# Fitting a minibinder to the helical face of cytochrome c

The target, cytochrome c from Hyphomicrobiales: MNFTKTVAAAAIILATAAGAFAHSGAKGVVKERMELMKDIARQMKIVGGMVKGEAQFDAGAMSRAALAIASHADEIPQYFPEGSLEAPSEALPVIWKDWDTFLELTDDFQEKAIALSKSAASATDVAAIRPQFLELGKTCSTCHREFRKAD

The starting design, a 73-residue minibinder: NEEVRNQVKLLIVEFKRAMKKRANRNGRRDRTPPAEPYTEEEEAAVIAFLKAFAAERGVTYTEEELAEIFDAV

Predicted complex (target, then binder):
């Protein structure tokens, strides 16, 4: 298996690194959504570590991490009130122009996280789960390319 | 039992997702959907169902415990 084909996992890791903002200047809803994305990234790292063989596969732990992601995904839209672009936000104003697309991507992200949680609960081998994790990670990349500042 | 707790949480997430979709059909142009797109009666019905679901699997939850789980997910 070509583990390095996990472009989505790399994109997720890059997003989490970009989200590692110890900026005390973030306030209000911008601070809250940055913390939400950090929490999502932490859970994605737990799943990704098992997928990459960096941690031993633990079906229960993977299922719980994916469930946490699904719960966080449900919260995403409420953290993007129109015009919430104050520094240090990296969100693009096009979010509110293309709000339906933004919602569809967050919905797809949650759907995939739910599916991963269910699949992981009954999996005996991480190989069976790897494709679902890659698809979940592609959703992260798609949203960030469309709606977040480059860099 | 961690497995049953995780199954309960999954059912809650799926319920909240379904209710959000119902609410979106009624107020799609709303940039901020309602915080709770379900009634207290609907929530109580789900909690009663989850209590029975867990009991069938050997886990007894109080309604208070299930309400706490419901709010956390």
């Amino acid at each position: 298996m070509n583990f390095t084909k996990t472009v989505a996992a790399a994109a997720i890791i890059l997003a989490t690194a970009a989200g590692a903002f110890a900026h005390s200047g973030a306030k209000g809803v911008v601070k809250e959504r940055m913390e939400l994305m950090k929490d999502i990234a932490r859970q994605m790292k737990i799943v990704g570590g098992m997928v990459k063989g960096e941690a031993q596969f633990d079906a229960g732990a993977m299922s719980r991490a994916a469930l946490a992601i699904a719960s966080h995904a449900d919260e995403i839209p409420q953290y993007f009130p129109e015009g919430s672009l104050e520094a240090p936000s990296e969100a693009l104003p096009v979010i509110w122009k293309d709000w339906d697309t933004f919602l569809e991507l967050t919905d797809d992200f949650q759907e995939k996280a739910i599916a991963l949680s269910k699949s992981a609960a009954s999996a005996t081998d991480v190989a069976a789960i790897r494709p679902q994790f890659l698809e979940l990670g592609k959703t992260c990349s798609t949203c960030h390319r469309e709606f977040r500042k480059a860099d | 039992n961690e497995e049953v707790r995780n199954q309960v949480k999954l059912l809650i997430v799926e319920f909240k997702r379904a209710m959000k979709k119902r609410a979106n059909r009624n107020g799609r142009r709303d940039r901020t959907p309602p915080a709770e797109p379900y009634t207290e009666e609907e929530e109580a019905a789900v909690i009663a169902f989850l209590k029975a679901f867990a009991a069938e699997r050997g886990v007894t939850y109080t309604e208070e415990e299930l309400a706490e789980i419901f709010d956390a997910v």

The site was mostly helical, with hydrophobic L67 and I114 near acidic D74, D107 and E111. The binder's first helix lay across these target residues, and the following loop reached the target's W96 and W99. All structures and outcomes here are model predictions rather than measurements, and real binding may differ.

Each round mutated the running best, initially the starting design. Mutations always refer to the binder.

## Helix 1 and the loop

Round 1 combined K21L and R31L. K21 had formed a salt bridge with the target's D107, while R31 had paired with E82 and lain against W96 and W99. The predicted affinity about equaled that of the running best, which stayed. L21 only grazed D107, but L31 kept the tryptophan contacts and made a backbone hydrogen bond to W99, perhaps offsetting the lost charge pairs.

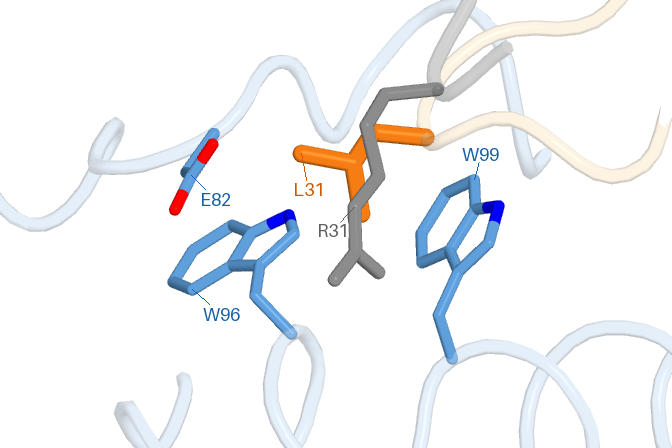
R31L beside the target's E82, W96 and W99, with the old side chain gray, the new one orange and target residues blue. The close-ups each come from a single predicted structure, whose polar contacts are dashed; the text follows the consensus of the predictions, so the two can differ.

Round 2 tried E2A and K21N, at residues that had paired with the target's R64 and D107. The variant was predicted to bind far less strongly and was dropped. The model could not place it reliably. Removing salt bridges at both ends of the helix may have loosened its grip.

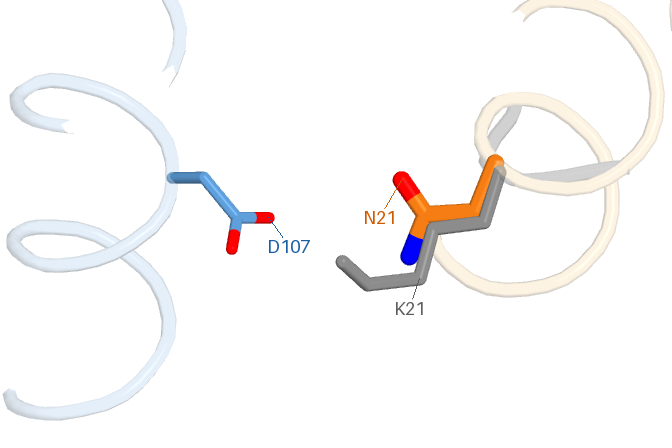
K21N near the target's D107.

Round 3 made N6H, where asparagine had hydrogen-bonded to the target's S63 and touched R64. The predicted result was a gain in binding, and this became the running best. H6 kept the hydrogen bond and rested against S63, R64 and L67. Its ring presumably covered more surface while remaining polar enough for the serine.

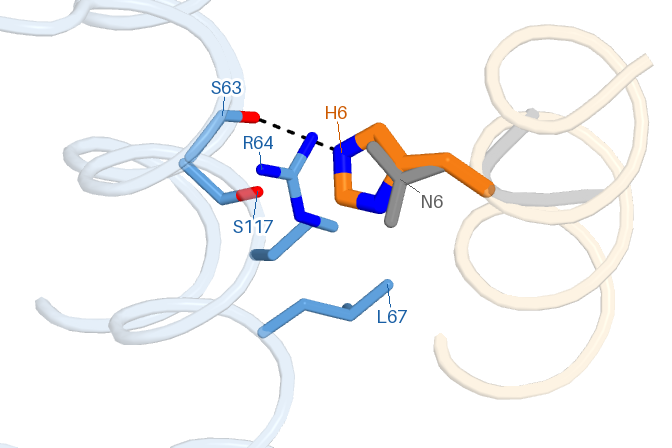
N6H with the target's S63, R64, L67 and S117.

Round 4 paired E14R with E40Y. E14 had formed a salt bridge with the target's K118; E40, in helix 2, had no lasting contact. Predicted affinity trailed the running best by a wide margin, and both were discarded. No dependable binding position emerged. Arginine facing lysine suggests repulsion, though E40Y may have contributed.

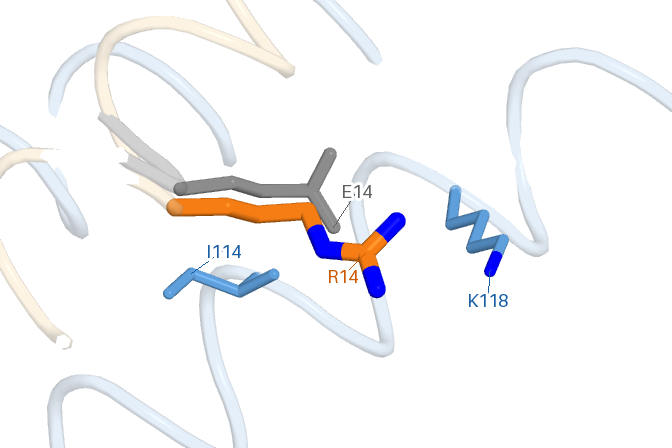
E14R with the target's I114 and K118.

## The acidic patch

Round 5 tested R17N and R31Q. R17 had engaged the target's D107, Q110 and E111, and R31 its tryptophans. The variant was predicted to bind less strongly and was set aside. N17 touched only I114, and Q31 merely brushed W99. Asparagine likely lacked the reach and charge for the acidic patch, but the loop lost contact too.

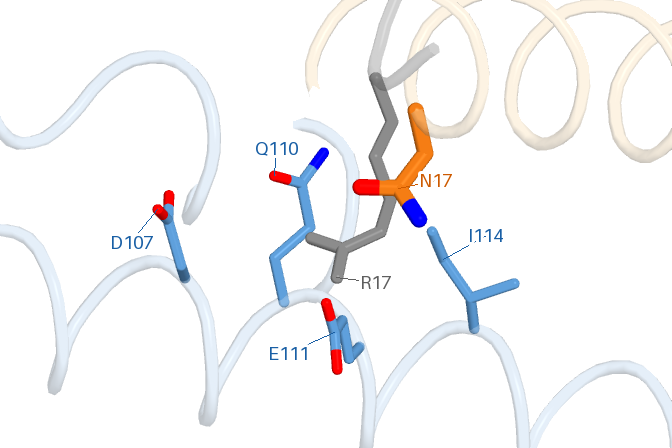
R17N with the target's D107, Q110, E111 and I114.

Round 6 brought K20R and T32P. K20 had paired with the target's D74, and T32 had skimmed W99. Modelled binding showed a gain, and both were carried forward. R20 bridged D74 and D107 and hydrogen-bonded to Q110, while P32 settled against Q78, P81 and W99. Arginine's broad charged tip and proline's rigid ring could each have helped.

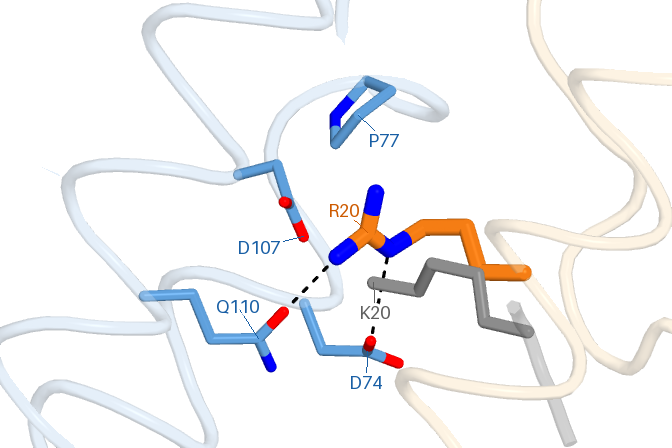
K20R with the target's D74, P77, D107 and Q110.

Round 7 made K21L alone, replacing the lysine paired with the target's D107. The computed affinity fell far below that of the running best, so lysine stayed. L21 found no stable partner, and the binder shifted, losing contact with A70 and its H6 hydrogen bond to S117. In this design, the salt bridge may have helped hold the helix in place.

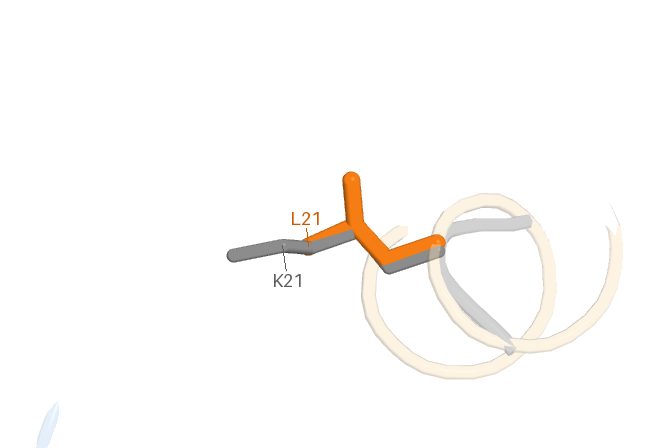
Position 21 with the K21L mutation.

## Beside L67

Round 8 tried K9M, where lysine had leaned on the target's L67. The variant was expected to bind about as strongly and was not adopted. Methionine touched L67 too, suggesting that a long, flexible chain served with or without a charge.

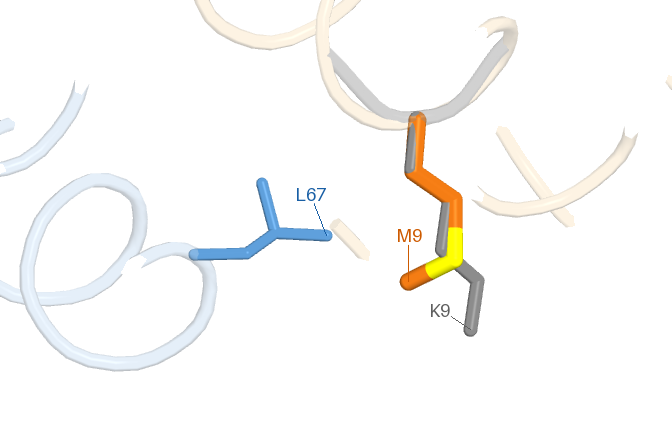
K9M beside the target's L67.

Round 9 tried K9T at the same L67 contact. The prediction was a large loss of binding, and K9 remained. Threonine still touched L67, though the binder's R17 lost its salt bridge to E111. The contacts hardly explain so large a drop; threonine's poor fit in helices might.

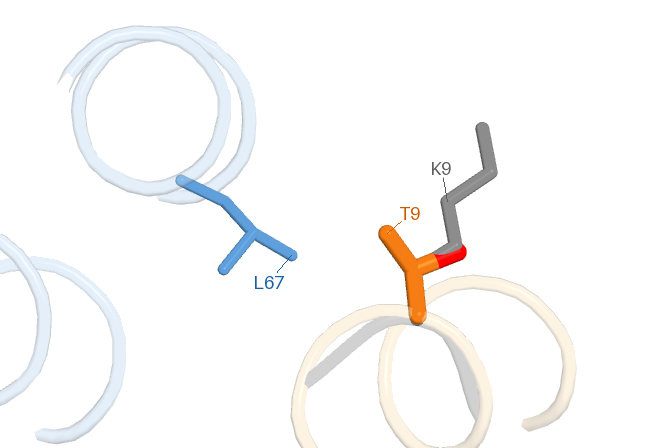
K9T beside the target's L67.

## Around the tryptophans

Round 10 made R31P, at a residue whose backbone had hydrogen-bonded to the target's W99. Predicted affinity exceeded that of the running best, and the variant took its place. P31 nestled against W96 and W99, and the binder's P33 gained contact with Q78. Proline rings suit aromatic surfaces, and consecutive prolines probably stiffened the loop.

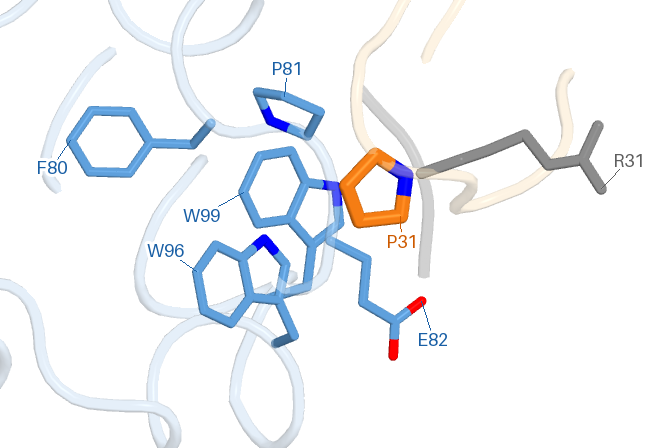
R31P with the target's F80, P81, E82, W96 and W99.

Round 11 combined R17M and P31K. R17 had paired with the target's D107 and E111, and P31 had lain against the tryptophans. The variant was expected to bind less strongly and was dropped. M17 touched Q110, E111 and I114 and made a backbone hydrogen bond to D74, while K31 scarcely reached W99. The lost salt bridges or the lost ring contact could be responsible.

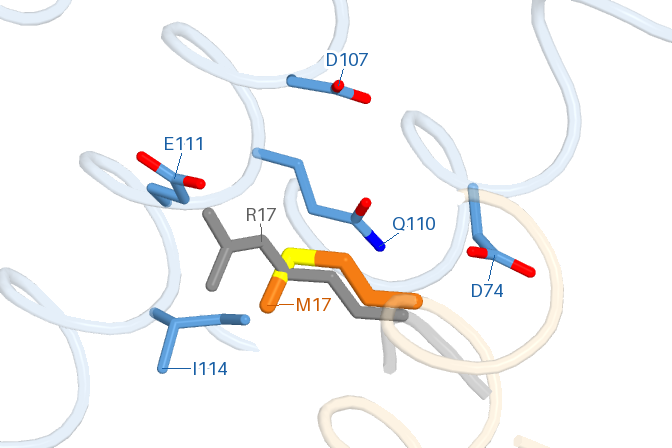
R17M with the target's D74, D107, Q110, E111 and I114.

Round 12 made D30S, at a loop residue with no regular target partner. Modelled binding was roughly at parity with the running best, which was retained. S30 only brushed W99, so this side chain seemed to matter little.

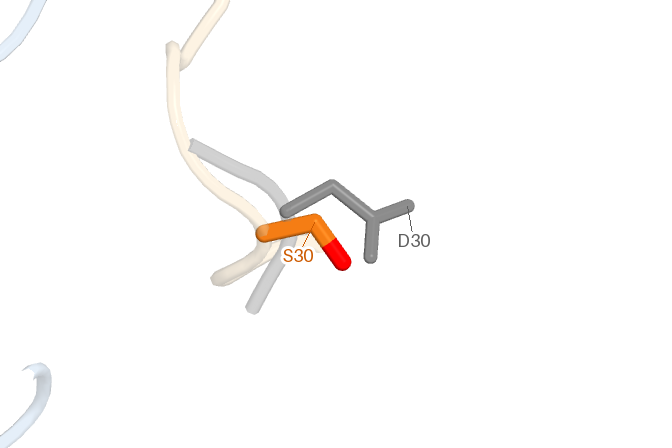
The binder's loop at D30S.

## Around D74

Round 13 paired L10S with R20M. L10 had rested on the target's L67, and R20 had linked D74, D107 and Q110. Predicted affinity trailed the running best badly, and neither was kept. The model found no convincing placement, plausibly because a hydrophobic contact and a charged anchor went together.

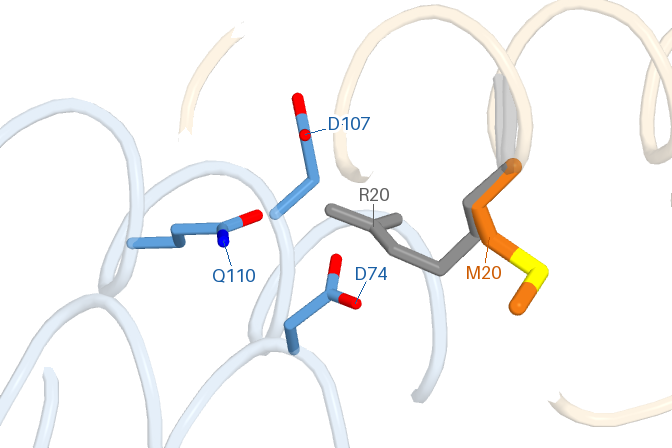
R20M near the target's D74, D107 and Q110.

Round 14 tested K9Q and R20K, changing the L67 contact and that same arginine. The variant was predicted to bind less strongly and was discarded. Q9 still touched L67. K20 contacted D74 and hydrogen-bonded to its backbone, but lost the salt bridges and Q110. Charge alone seemed insufficient here, although K9Q may share the blame.

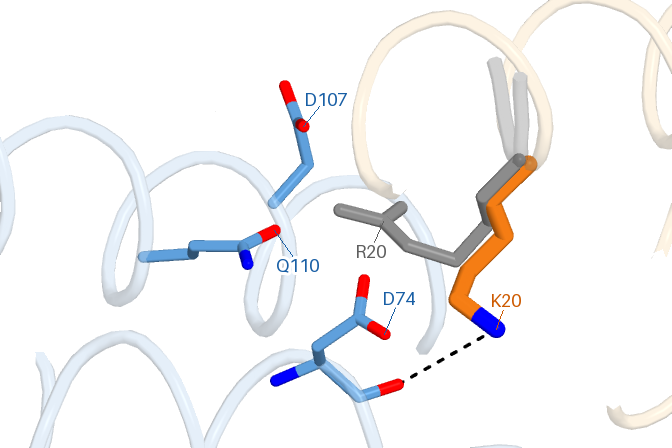
R20K with the target's D74, D107 and Q110.

Round 15 brought E14N and R20H. E14 had touched the target's I114 and paired with K118, while R20 had spanned D74 and D107. The computed result was a large loss of binding, leaving the running best unchanged. The binder shifted, N14 only grazed I114 and K118, and H20 held just D74. Both replacements were shorter and largely neutral, a likely mismatch for charged partners.

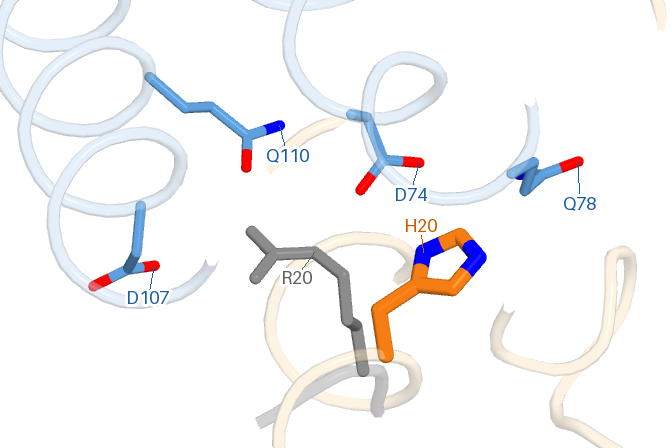
R20H with the target's D74, Q78, D107 and Q110.

Round 16 tried K16A and V73K, at residues that had only skimmed the target's D74 and S71, respectively. Predicted affinity trailed the running best by far, and both were dropped. No reliable complex emerged, which the loss of such light contacts does not explain.

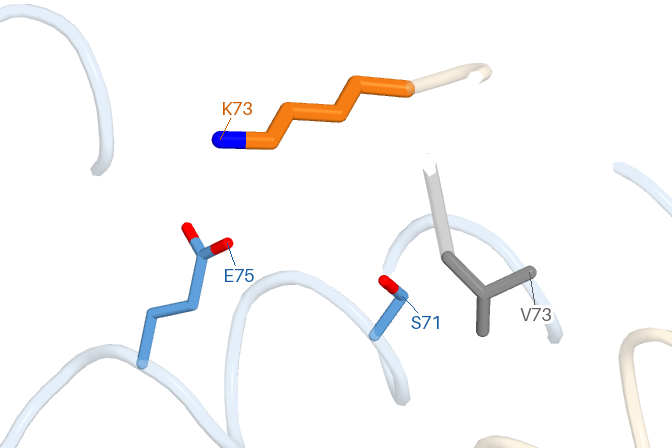
V73K near the target's S71 and E75.

## Near D100 and D107

Round 17 made R29Y, where arginine had formed a salt bridge with the target's D100. The variant was predicted to bind about as strongly, and R29 stayed. Tyrosine only brushed W99, suggesting that this peripheral salt bridge added little.

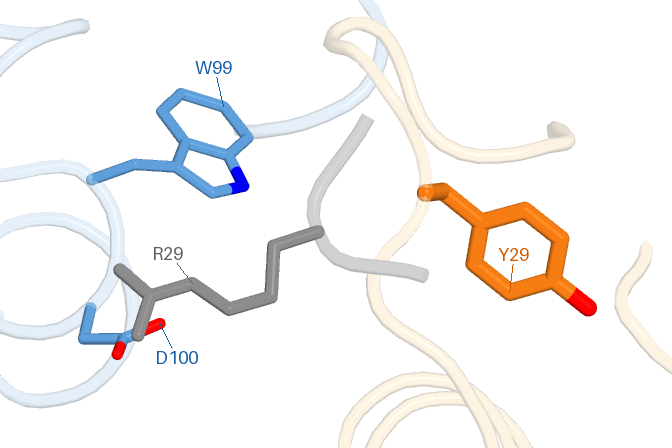
R29Y with the target's W99 and D100.

Round 18 combined L11H and K21L. L11 had no persistent target contact, and K21 had paired with the target's D107. The predicted result was a gain in binding, and both were kept. H11 stayed clear of the target, L21 grazed D107, and the binder's L10 gained contact with K118. These contacts do not readily explain the gain. K21L alone had fared badly in round 7, so L11H or the intervening R31P may have changed its effect.

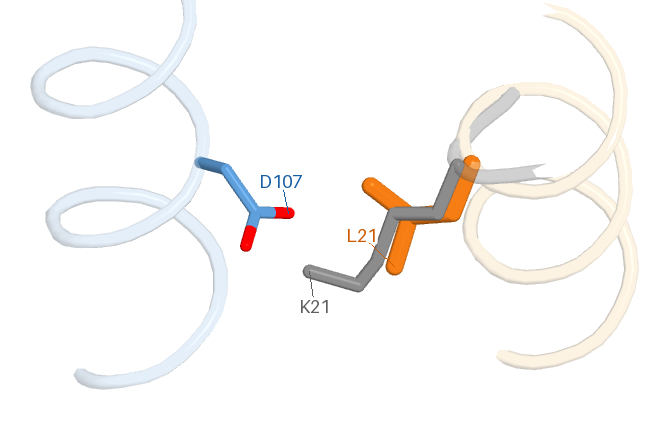
K21L beside the target's D107.

## What this surface wants

The best design overall came from round 18, carrying N6H, L11H, K20R, K21L, R31P and T32P, and was predicted to bind far better than the start.

Its sequence: NEEVRHQVKLHIVEFKRAMRLRANRNGRRDPPPPAEPYTEEEEAAVIAFLKAFAAERGVTYTEEELAEIFDAV

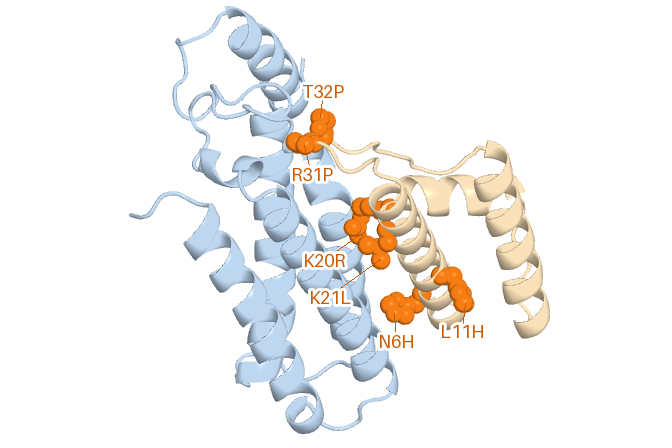
The final complex, with the target pale blue, the binder pale orange and side chains that differ from the start as orange spheres.

The predictions favor a helix with histidine at binder position 6, against the target's S63, R64 and L67, and hydrophobic L10 and V13 over its L67 and I114. They favor arginines at 17 and 20 for the acidic patch, glutamate at 14 facing K118, and prolines at 31 and 32 along the target's W96, W99 and P81. Much of this evidence came from paired mutations, so individual contributions remain uncertain.

The predictions argue against threonine at 9, against replacing either helix arginine, and against giving up the acid at 14. Positions 29 and 30 looked tolerant, while leucine at 21 depended on the rest of the sequence.